The target was ribosomal RNA large subunit methyltransferase H from Caldicellulosiruptor saccharolyticus.

Target sequence: MIKVICVGTIKERYFKEAAEEYKKRLSRWTKIEEIEIKEEDENKYRNVEMLLKKEAEKILKHIKEGQYVVVFDINGTQLSSEEFAELLDRKVSKGEEIVFVIGGSNGLADAIKKRANLLISFSKLTFPHQLFRILVYEQIYRGFTIIKGIKYHK

Starting nanobody, numbered sequentially along the chain: EVQLVESGGGLVQPGRSLTLSCAASGFVFSFDFMGWYRQAPGKQRELVAAIIAPVTYYADSVKGRFTISRDNAKNSIYLQMNSLRPEDTALYYCAALSLGPTIKEYWGQGTQVTVSS

In silico complex, binder last:
């Protein structure tokens, strides 16, 4: 089972449709669940640390102790598509649960990074959260095509 | 090694149009992301427009004025910039990302766009 916890909502119809298509394709190979956490309003908090702590509380409610948590962070480890596929295969083939966490506009609290079993870096490029979410789904889908031996990965 | 080469920048009057081009030179894999970033003096670099096929993205500040397009045969992307404003003045960078077999990001050197009377 794969769980994707995202801070922020997709506002653009095309992005929403793309995310739904990835979830549909992935559901043929694994149970997939997406959980959107609404971004906290910056105007309600004195600083970003307090805002991120509140978002972290909401994120952690969806994470169980035994779940394997992967956080996307600029300082994380970069994985090849084959290495990412190996991670997916090890967790899914054992019936284990893997949780991906995608931060919002303000990033993620240290508490989430400390809970993570693995921090991975996608790239040094900056992306709006809606677009980043699509890239994450593409990487997961590519990982499964490698696991299944489907000609998709170039 | 792959290089991205921007062209089409220049000095234009407000309300006018420019087309930026970004061509990939050298040996090229299929890119999963191609886009335009810009950086104005004293500001952080921001994503202006991007393509992750089939999805396009535009920053709110340019929606309805800018159009990104891709020519896969030429390994190129274009940014059509209409109704240019002084606040569009920036150094415009082309960027690309390939997710496999290893994650690789590519940047151009940038092309200057100046919108001024």
């Amino acid at each position: 089972m794969i769980k994707v916890i995202c801070v922020g909502t997709i506002k653009e119809r095309y992005f929403k449709e793309a995310a739904e298509e990835y979830k549909k394709r992935l559901s043929r190979w694994t149970k997939i669940e997406e959980i959107e956490i609404k971004e906290e309003d910056e105007n309600k908090y004195r600083n970003v640390e307090m805002l991120l702590k509140k978002e972290a509380e909401k994120i952690l409610k969806h994470i169980k102790e035994g779940q394997y948590v992967v956080v996307f962070d600029i300082n994380g480890t970069q994985l090849s598509s084959e290495e990412f596929a190996e991670l997916l295969d090890r967790k899914v083939s054992k019936g284990e649960e893997i949780v991906f966490v995608i931060g919002g506009s303000n990033g993620l609290a240290d508490a989430i990074k400390k809970r993570a079993n693995l921090l991975i870096s996608f790239s040094k490029l900056t992306f709006p959260h809606q677009l980043f979410r699509i890239l994450v789904y593409e990487q997961i889908y590519r990982g499964f095509t490698i696991i299944k031996g489907i000609k998709y990965h170039k | 090694e792959v290089q991205l080469v921007e062209s089409g920048g220049g000095l234009v009057q407000p309300g006018r149009s420019l087309t930026l081009s970004c061509a990939a030179s050298g040996f090229v894999f299929s890119f999963d992301f191609m886009g335009w970033y810009r950086q104005a003096p004293g500001k952080q670099r921001e994503l202006v427009a991007a393509i992750i096929a089939p999805v396009t993205y535009y920053a709110d500040s340019v929606k309805g004025r800018f159009t990104i397009s891709r020519d896969n045969a030429k390994n190129s992307i274009y940014l059509q910039m209409n109704s240019l404003r002084p606040e569009d003045t920036a150094l415009y960078y082309c960027a690309a990302l390939s997710l496999g077999p290893t994650i690789k990001e590519y940047w151009g050197q940038g092309t200057q766009v100046t919108v001024s009377s």

All structures and binding outcomes below were computed rather than measured.

## Variant 1

Against the starting design, Val55Phe, Gly100Ser and Glu105Asp were predicted to make a far poorer binder. Originally, binder Val55 in CDR2 rested against target Phe15, while binder Glu105 in CDR3 hydrogen-bonded to the backbone of target Lys124. The variant could not be placed reliably on the target, so the cause remained unresolved and the starting design was kept.

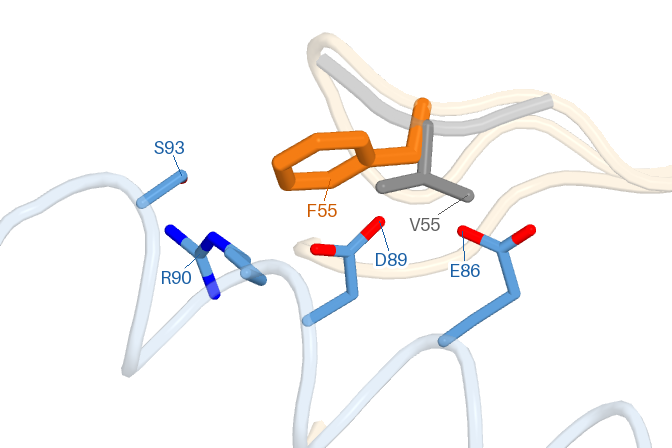
Val55Phe near target Glu86, Asp89, Arg90 and Ser93, with the old binder laid onto the new pose (old side chain gray, new orange, target residues blue). Throughout, dashed lines are the polar contacts of just the one model drawn; some don't hold up in repeat predictions, and the text doesn't count them.

## Variant 2

With Ala53Arg, Pro101Thr and Ile103Pro, predicted recognition of the target was better. In CDR3, Thr101 traded a backbone hydrogen bond with target Ser81 for a bond to target Glu82, a natural partner for a hydroxyl. Position 103 moved from target Phe122 to the target loop at Gln78 and Ser80. In CDR2, the Arg53 backbone bonded to target Tyr22. All three mutations were carried forward.

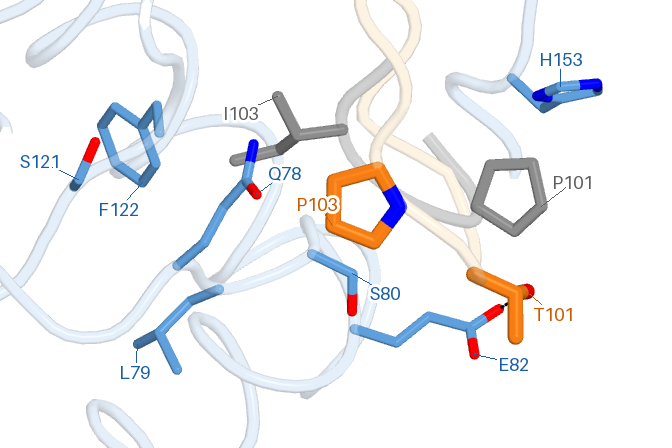
Ile103Pro and Pro101Thr with target Gln78, Ser80, Glu82 and Phe122.

## Variant 3

Arg53Gly, Thr101Arg and Thr102Arg moved predicted binding in neither direction. Binder Arg101 formed a salt bridge with target Glu82, while Arg102 only grazed target Ser80. Binder Gly53 lost both the bond to target Tyr22 and a like-charge approach to target Arg142. Gains and losses may have cancelled, and the mutations were not retained.

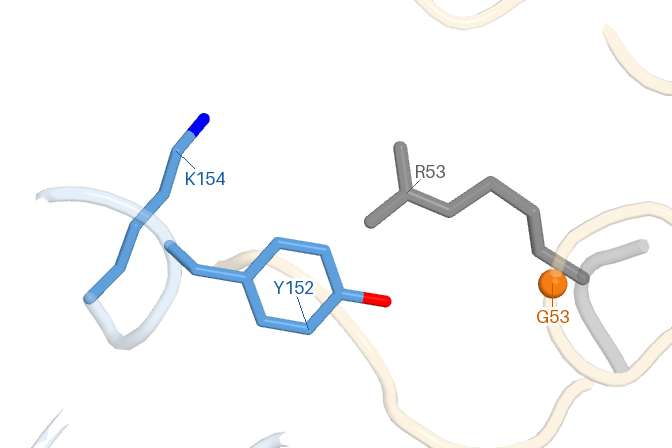
Arg53Gly with target Tyr152 and Lys154.

## Variant 4

Against the best design so far, Ala96Tyr, Leu99Tyr and Pro103Thr were predicted to give a much poorer binder and were discarded. Binder Leu99 had lain against target Phe122 and Gln139, and Pro103 against target Gln78 and Ser80. Two bulky tyrosines may have crowded CDR3, but no dependable pose emerged to show this.

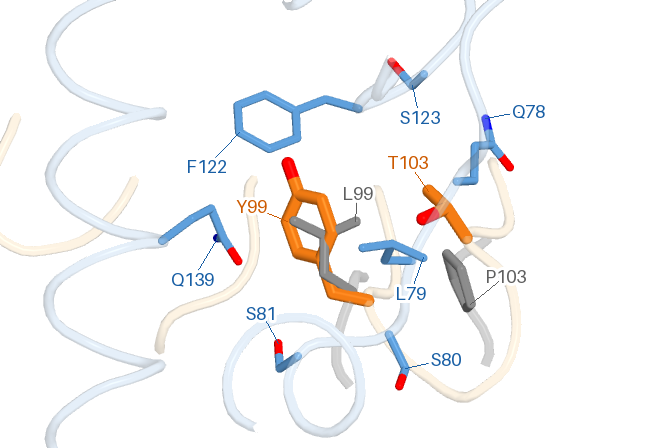
Leu99Tyr and Pro103Thr with target Gln78, Ser80, Ser81, Phe122 and Gln139.

## Variant 5

In the Thr101Asn variant, modelled recognition was slightly poorer. The CDR3 threonine had both packed against and hydrogen-bonded to target Glu82, whereas asparagine hardly touched it. Polarity alone was apparently insufficient, and Thr101 stayed.

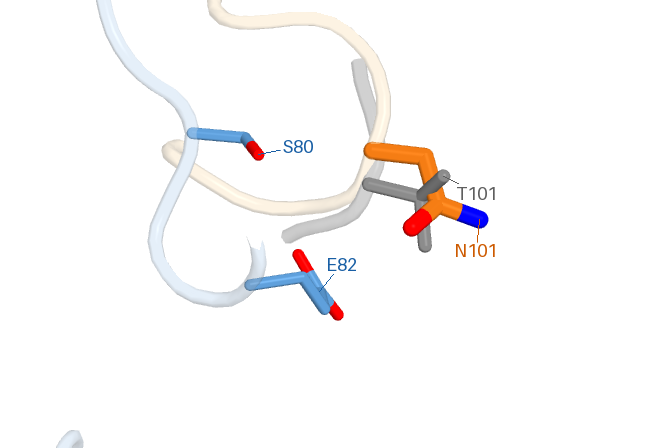
Thr101Asn with target Ser80 and Glu82.

## Variant 6

Gly100Ser shifted predicted binding slightly upward and was carried forward. The CDR3 glycine had made backbone hydrogen bonds to target Ser80 and Ser81, whereas serine only brushed these residues and target Glu82 and His153. The contacts did not explain the gain.

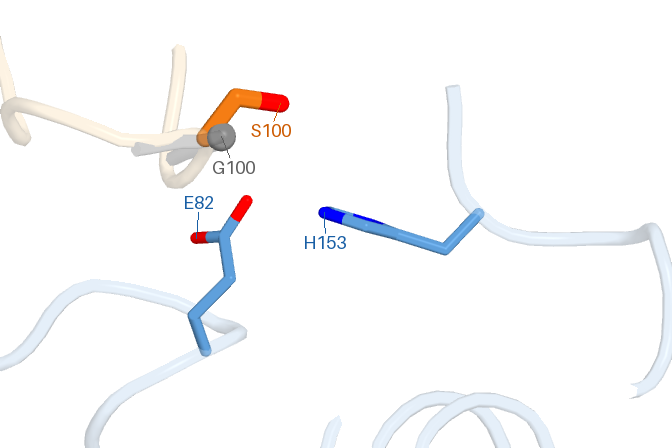
Gly100Ser with target Glu82 and His153.

## Variant 7

Ile52Leu, Ser98Asn and Thr102Arg were predicted to yield a slightly better binder than the best design so far. In CDR2, Leu52 preserved hydrophobic packing on the target's helical Leu131 and Leu135. In CDR3, Asn98 made no lasting contact and Arg102 merely skimmed target Ser80. No contact clearly accounted for the improvement, and all three mutations were kept.

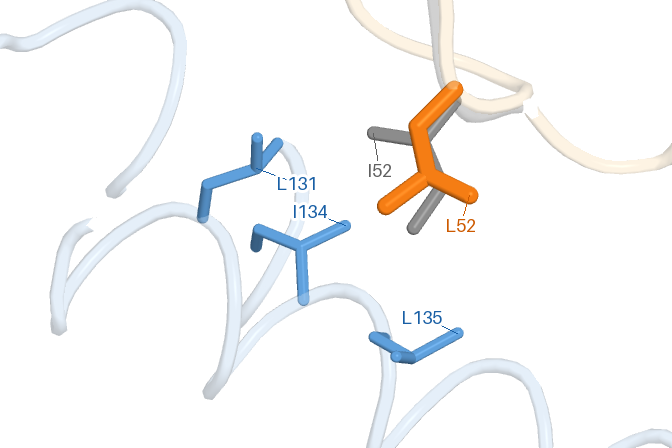
Ile52Leu with target Leu131, Ile134 and Leu135.

## Variant 8

With Leu52Trp, Arg102Gln and Glu105Gln, computed recognition was far poorer, and the variant was dropped. Binder Trp52 left target Leu131 and reached target Tyr22, Ile134 and Glu138, while its CDR2 neighbours Pro54 and Val55 lost packing. Binder Gln105 lacked the hydrogen bonds that glutamate had made to target Gln78 and Ser123, and position 102 remained peripheral. Crowding in CDR2, loss of the charged acceptor, or both could have been responsible.

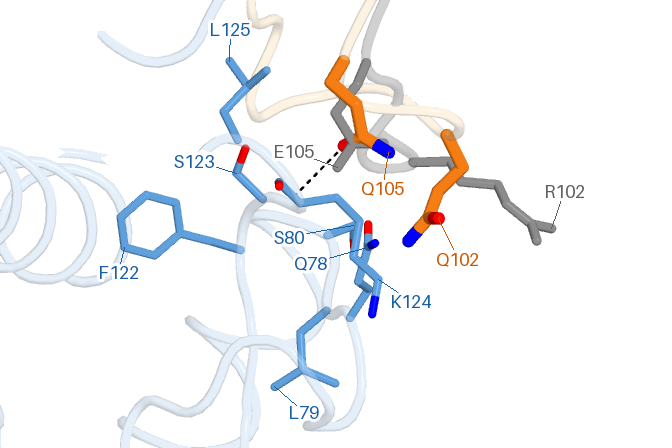
Glu105Gln and Arg102Gln with target Gln78, Ser80, Ser123, Lys124 and Leu125.

## Variant 9

Pro54Ser produced no appreciable shift in predicted binding and was not adopted. The CDR2 proline's packing on target Tyr22 and backbone bond to target Tyr14 disappeared, while binder Leu97 and Leu99 gained contact with target Leu135. The proline's contacts therefore seemed dispensable or replaceable.

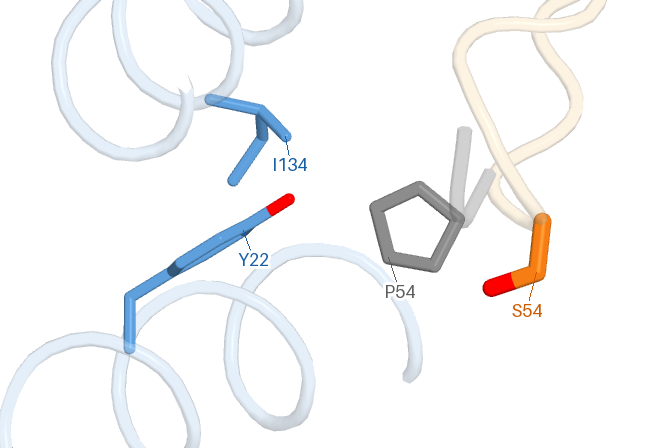
Pro54Ser with target Tyr22 and Ile134.

## Variant 10

Relative to the best design so far, Asp32Asn, Thr101Asn and Glu105Trp were predicted to leave a far poorer binder. Neutral Asn32 in CDR1 lost the salt bridge to target Arg142, and binder Trp105 lost hydrogen bonds to target Gln78 and the Lys124 backbone. The pose shifted, and framework Tyr37 lost its bond to target Thr126. New backbone bonds from binder Asn101 to target Ser81 apparently did not compensate, and the set was rejected.

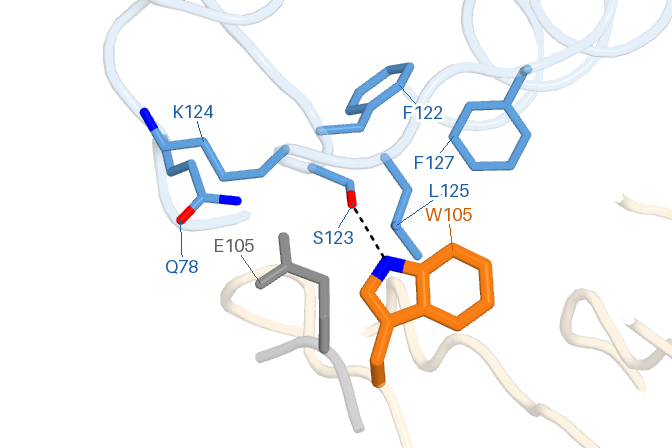
Glu105Trp with target Gln78, Ser123, Lys124, Leu125 and Phe127.

## Variant 11

In the variant carrying Phe33Tyr, Val55Trp and Leu99Thr, predicted recognition was poorer. Binder Tyr33 still lay against target Leu125 and Phe127. Binder Trp55 gained target Ala18 and Tyr22 but lost Phe15, and the shorter binder Thr99 no longer reached target Phe122. Either lost aromatic contact might have mattered, and none of the mutations was kept.

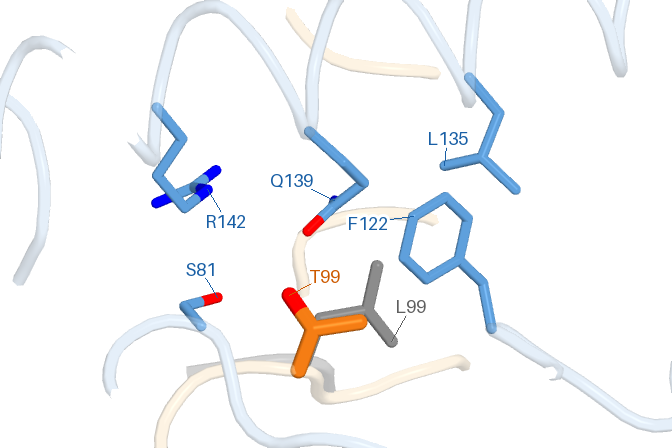
Leu99Thr with target Ser81, Phe122 and Gln139.

## Variant 12

Val55Met probably moved predicted binding downward, and valine was retained. Methionine kept the contacts with target Tyr14, Phe15 and Ile134 and added target Ala18. However, binder Leu52 parted from target Leu131, and binder Pro54 from target Tyr22, suggesting that the longer side chain disturbed the fit of CDR2.

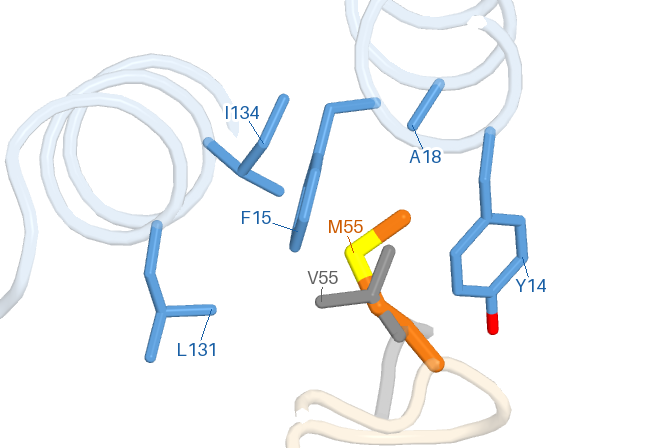
Val55Met with target Tyr14, Phe15, Ala18, Leu131 and Ile134.

## Variant 13

The reversion Pro103Ile was predicted to give a poorer binder than the best design so far. Proline had rested on target Gln78, Leu79 and Ser80, whereas isoleucine lay against target Phe122 and Ser123. The rigid ring may have held CDR3 in a shape suited to the first of these target loops, and Pro103 was kept.

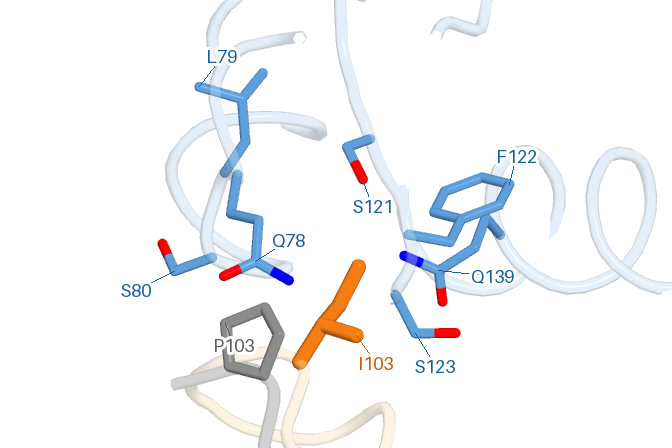
Pro103Ile with target Gln78, Leu79, Ser80, Phe122 and Ser123.

## Variant 14

With Glu105Phe, modelled recognition was far poorer. The ring packed against target Ser123, Leu125 and Phe127 but could not reproduce glutamate's hydrogen bonds to target Gln78, Ser123 and the Lys124 backbone. Binder Tyr37 also lost its bond to target Thr126. This single mutation suggested that hydrophobic contact could not replace the polar network, so Glu105 remained.

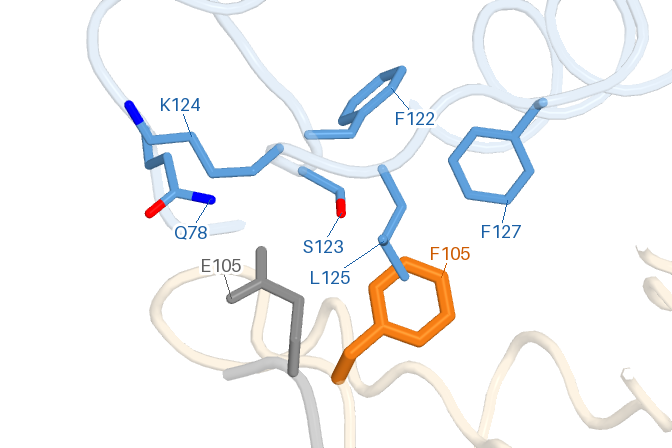
Glu105Phe with target Gln78, Ser123, Lys124, Leu125 and Phe127.

## Variant 15

Asp32Trp, Phe33Tyr and Val55Phe sent predicted binding sharply downward and were discarded. Binder Trp32 exchanged the salt bridge with target Arg142 for packing on target Leu135 and Glu138. Binder Phe55 met target Ala18 in place of Tyr14, Phe15 and Ile134. Position 33 of the binder kept its contacts, making the other two mutations likelier causes, though neither was isolated.

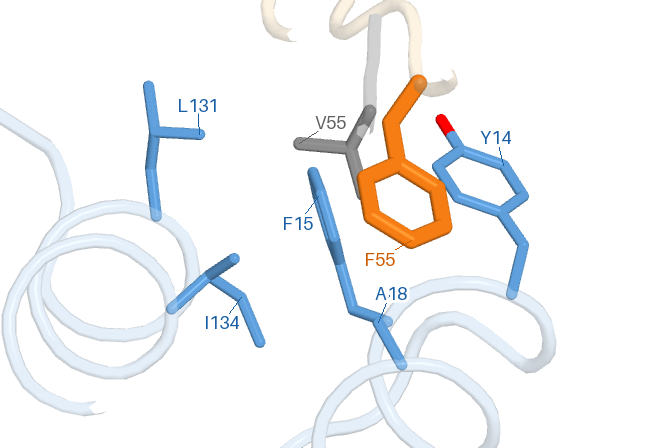
Val55Phe with target Tyr14, Phe15, Ala18 and Ile134.

## Variant 16

Against the best design so far, Arg53Gly was predicted to leave binding essentially unchanged and was not adopted. Glycine removed a positive CDR2 charge near target Arg142 and Lys154 and made no stable contact itself. Any relief of repulsion was presumably small, or offset by the lost backbone bond from binder Thr56 to target Tyr14.

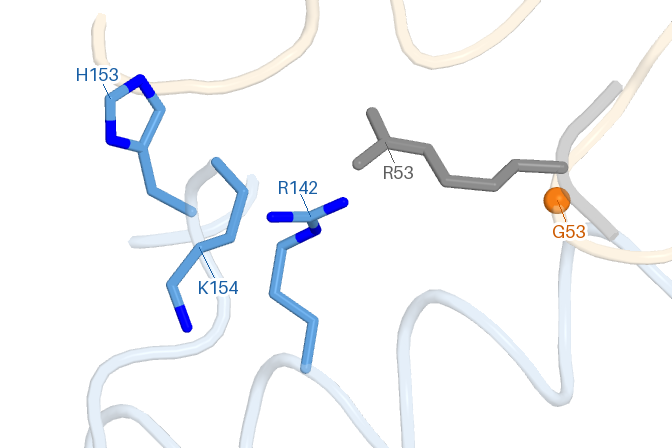
Arg53Gly with target Arg142, His153 and Lys154.

## Final design and target preferences

Variant 7 was the best design overall, carrying Ile52Leu, Ala53Arg, Ser98Asn, Gly100Ser, Pro101Thr, Thr102Arg and Ile103Pro. It was predicted to bind far better than the starting design, with moderate confidence in the modelled interface.

Final sequence: EVQLVESGGGLVQPGRSLTLSCAASGFVFSFDFMGWYRQAPGKQRELVAAILRPVTYYADSVKGRFTISRDNAKNSIYLQMNSLRPEDTALYYCAALNLSTRPKEYWGQGTQVTVSS

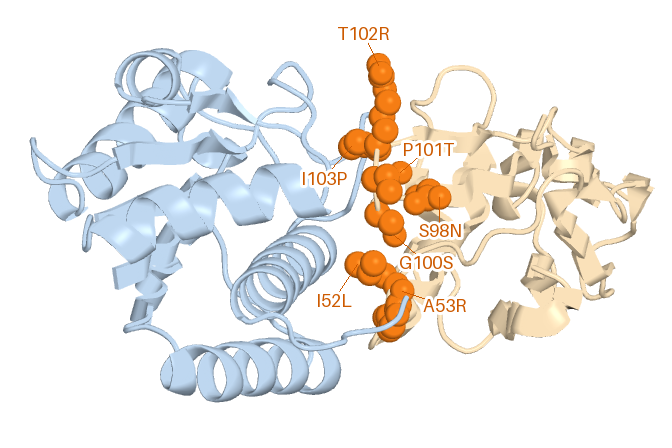
The final complex, with the target pale blue, the binder pale orange and side chains differing from the start as orange spheres.

The predictions most clearly favored two CDR3 residues, each tested alone: glutamate at 105, hydrogen-bonding to target Gln78, Ser123 and Lys124, and proline at 103, lying against target Gln78 to Ser80. With less direct support, they favored an acidic binder residue at 32 opposite target Arg142, and leucine at binder position 99 against target Phe122. In CDR2, modest aliphatic side chains suited the target helices, with Leu52 on target Leu131 and Leu135, and Val55 on target Tyr14, Phe15 and Ile134.

Binder Phe33, Tyr37, Leu47, Tyr57, Leu97 and Trp107 supplied aromatic and aliphatic packing around target Leu125 to Pro128, although none was tested alone. Binder positions 53 and 54 tolerated small residues. The predictions argued against replacing the carboxylate at binder position 105 or the proline at 103 and, more tentatively, against removing the charge at 32 or adding bulk at 52 and 55, even where a larger side chain touched more of the target.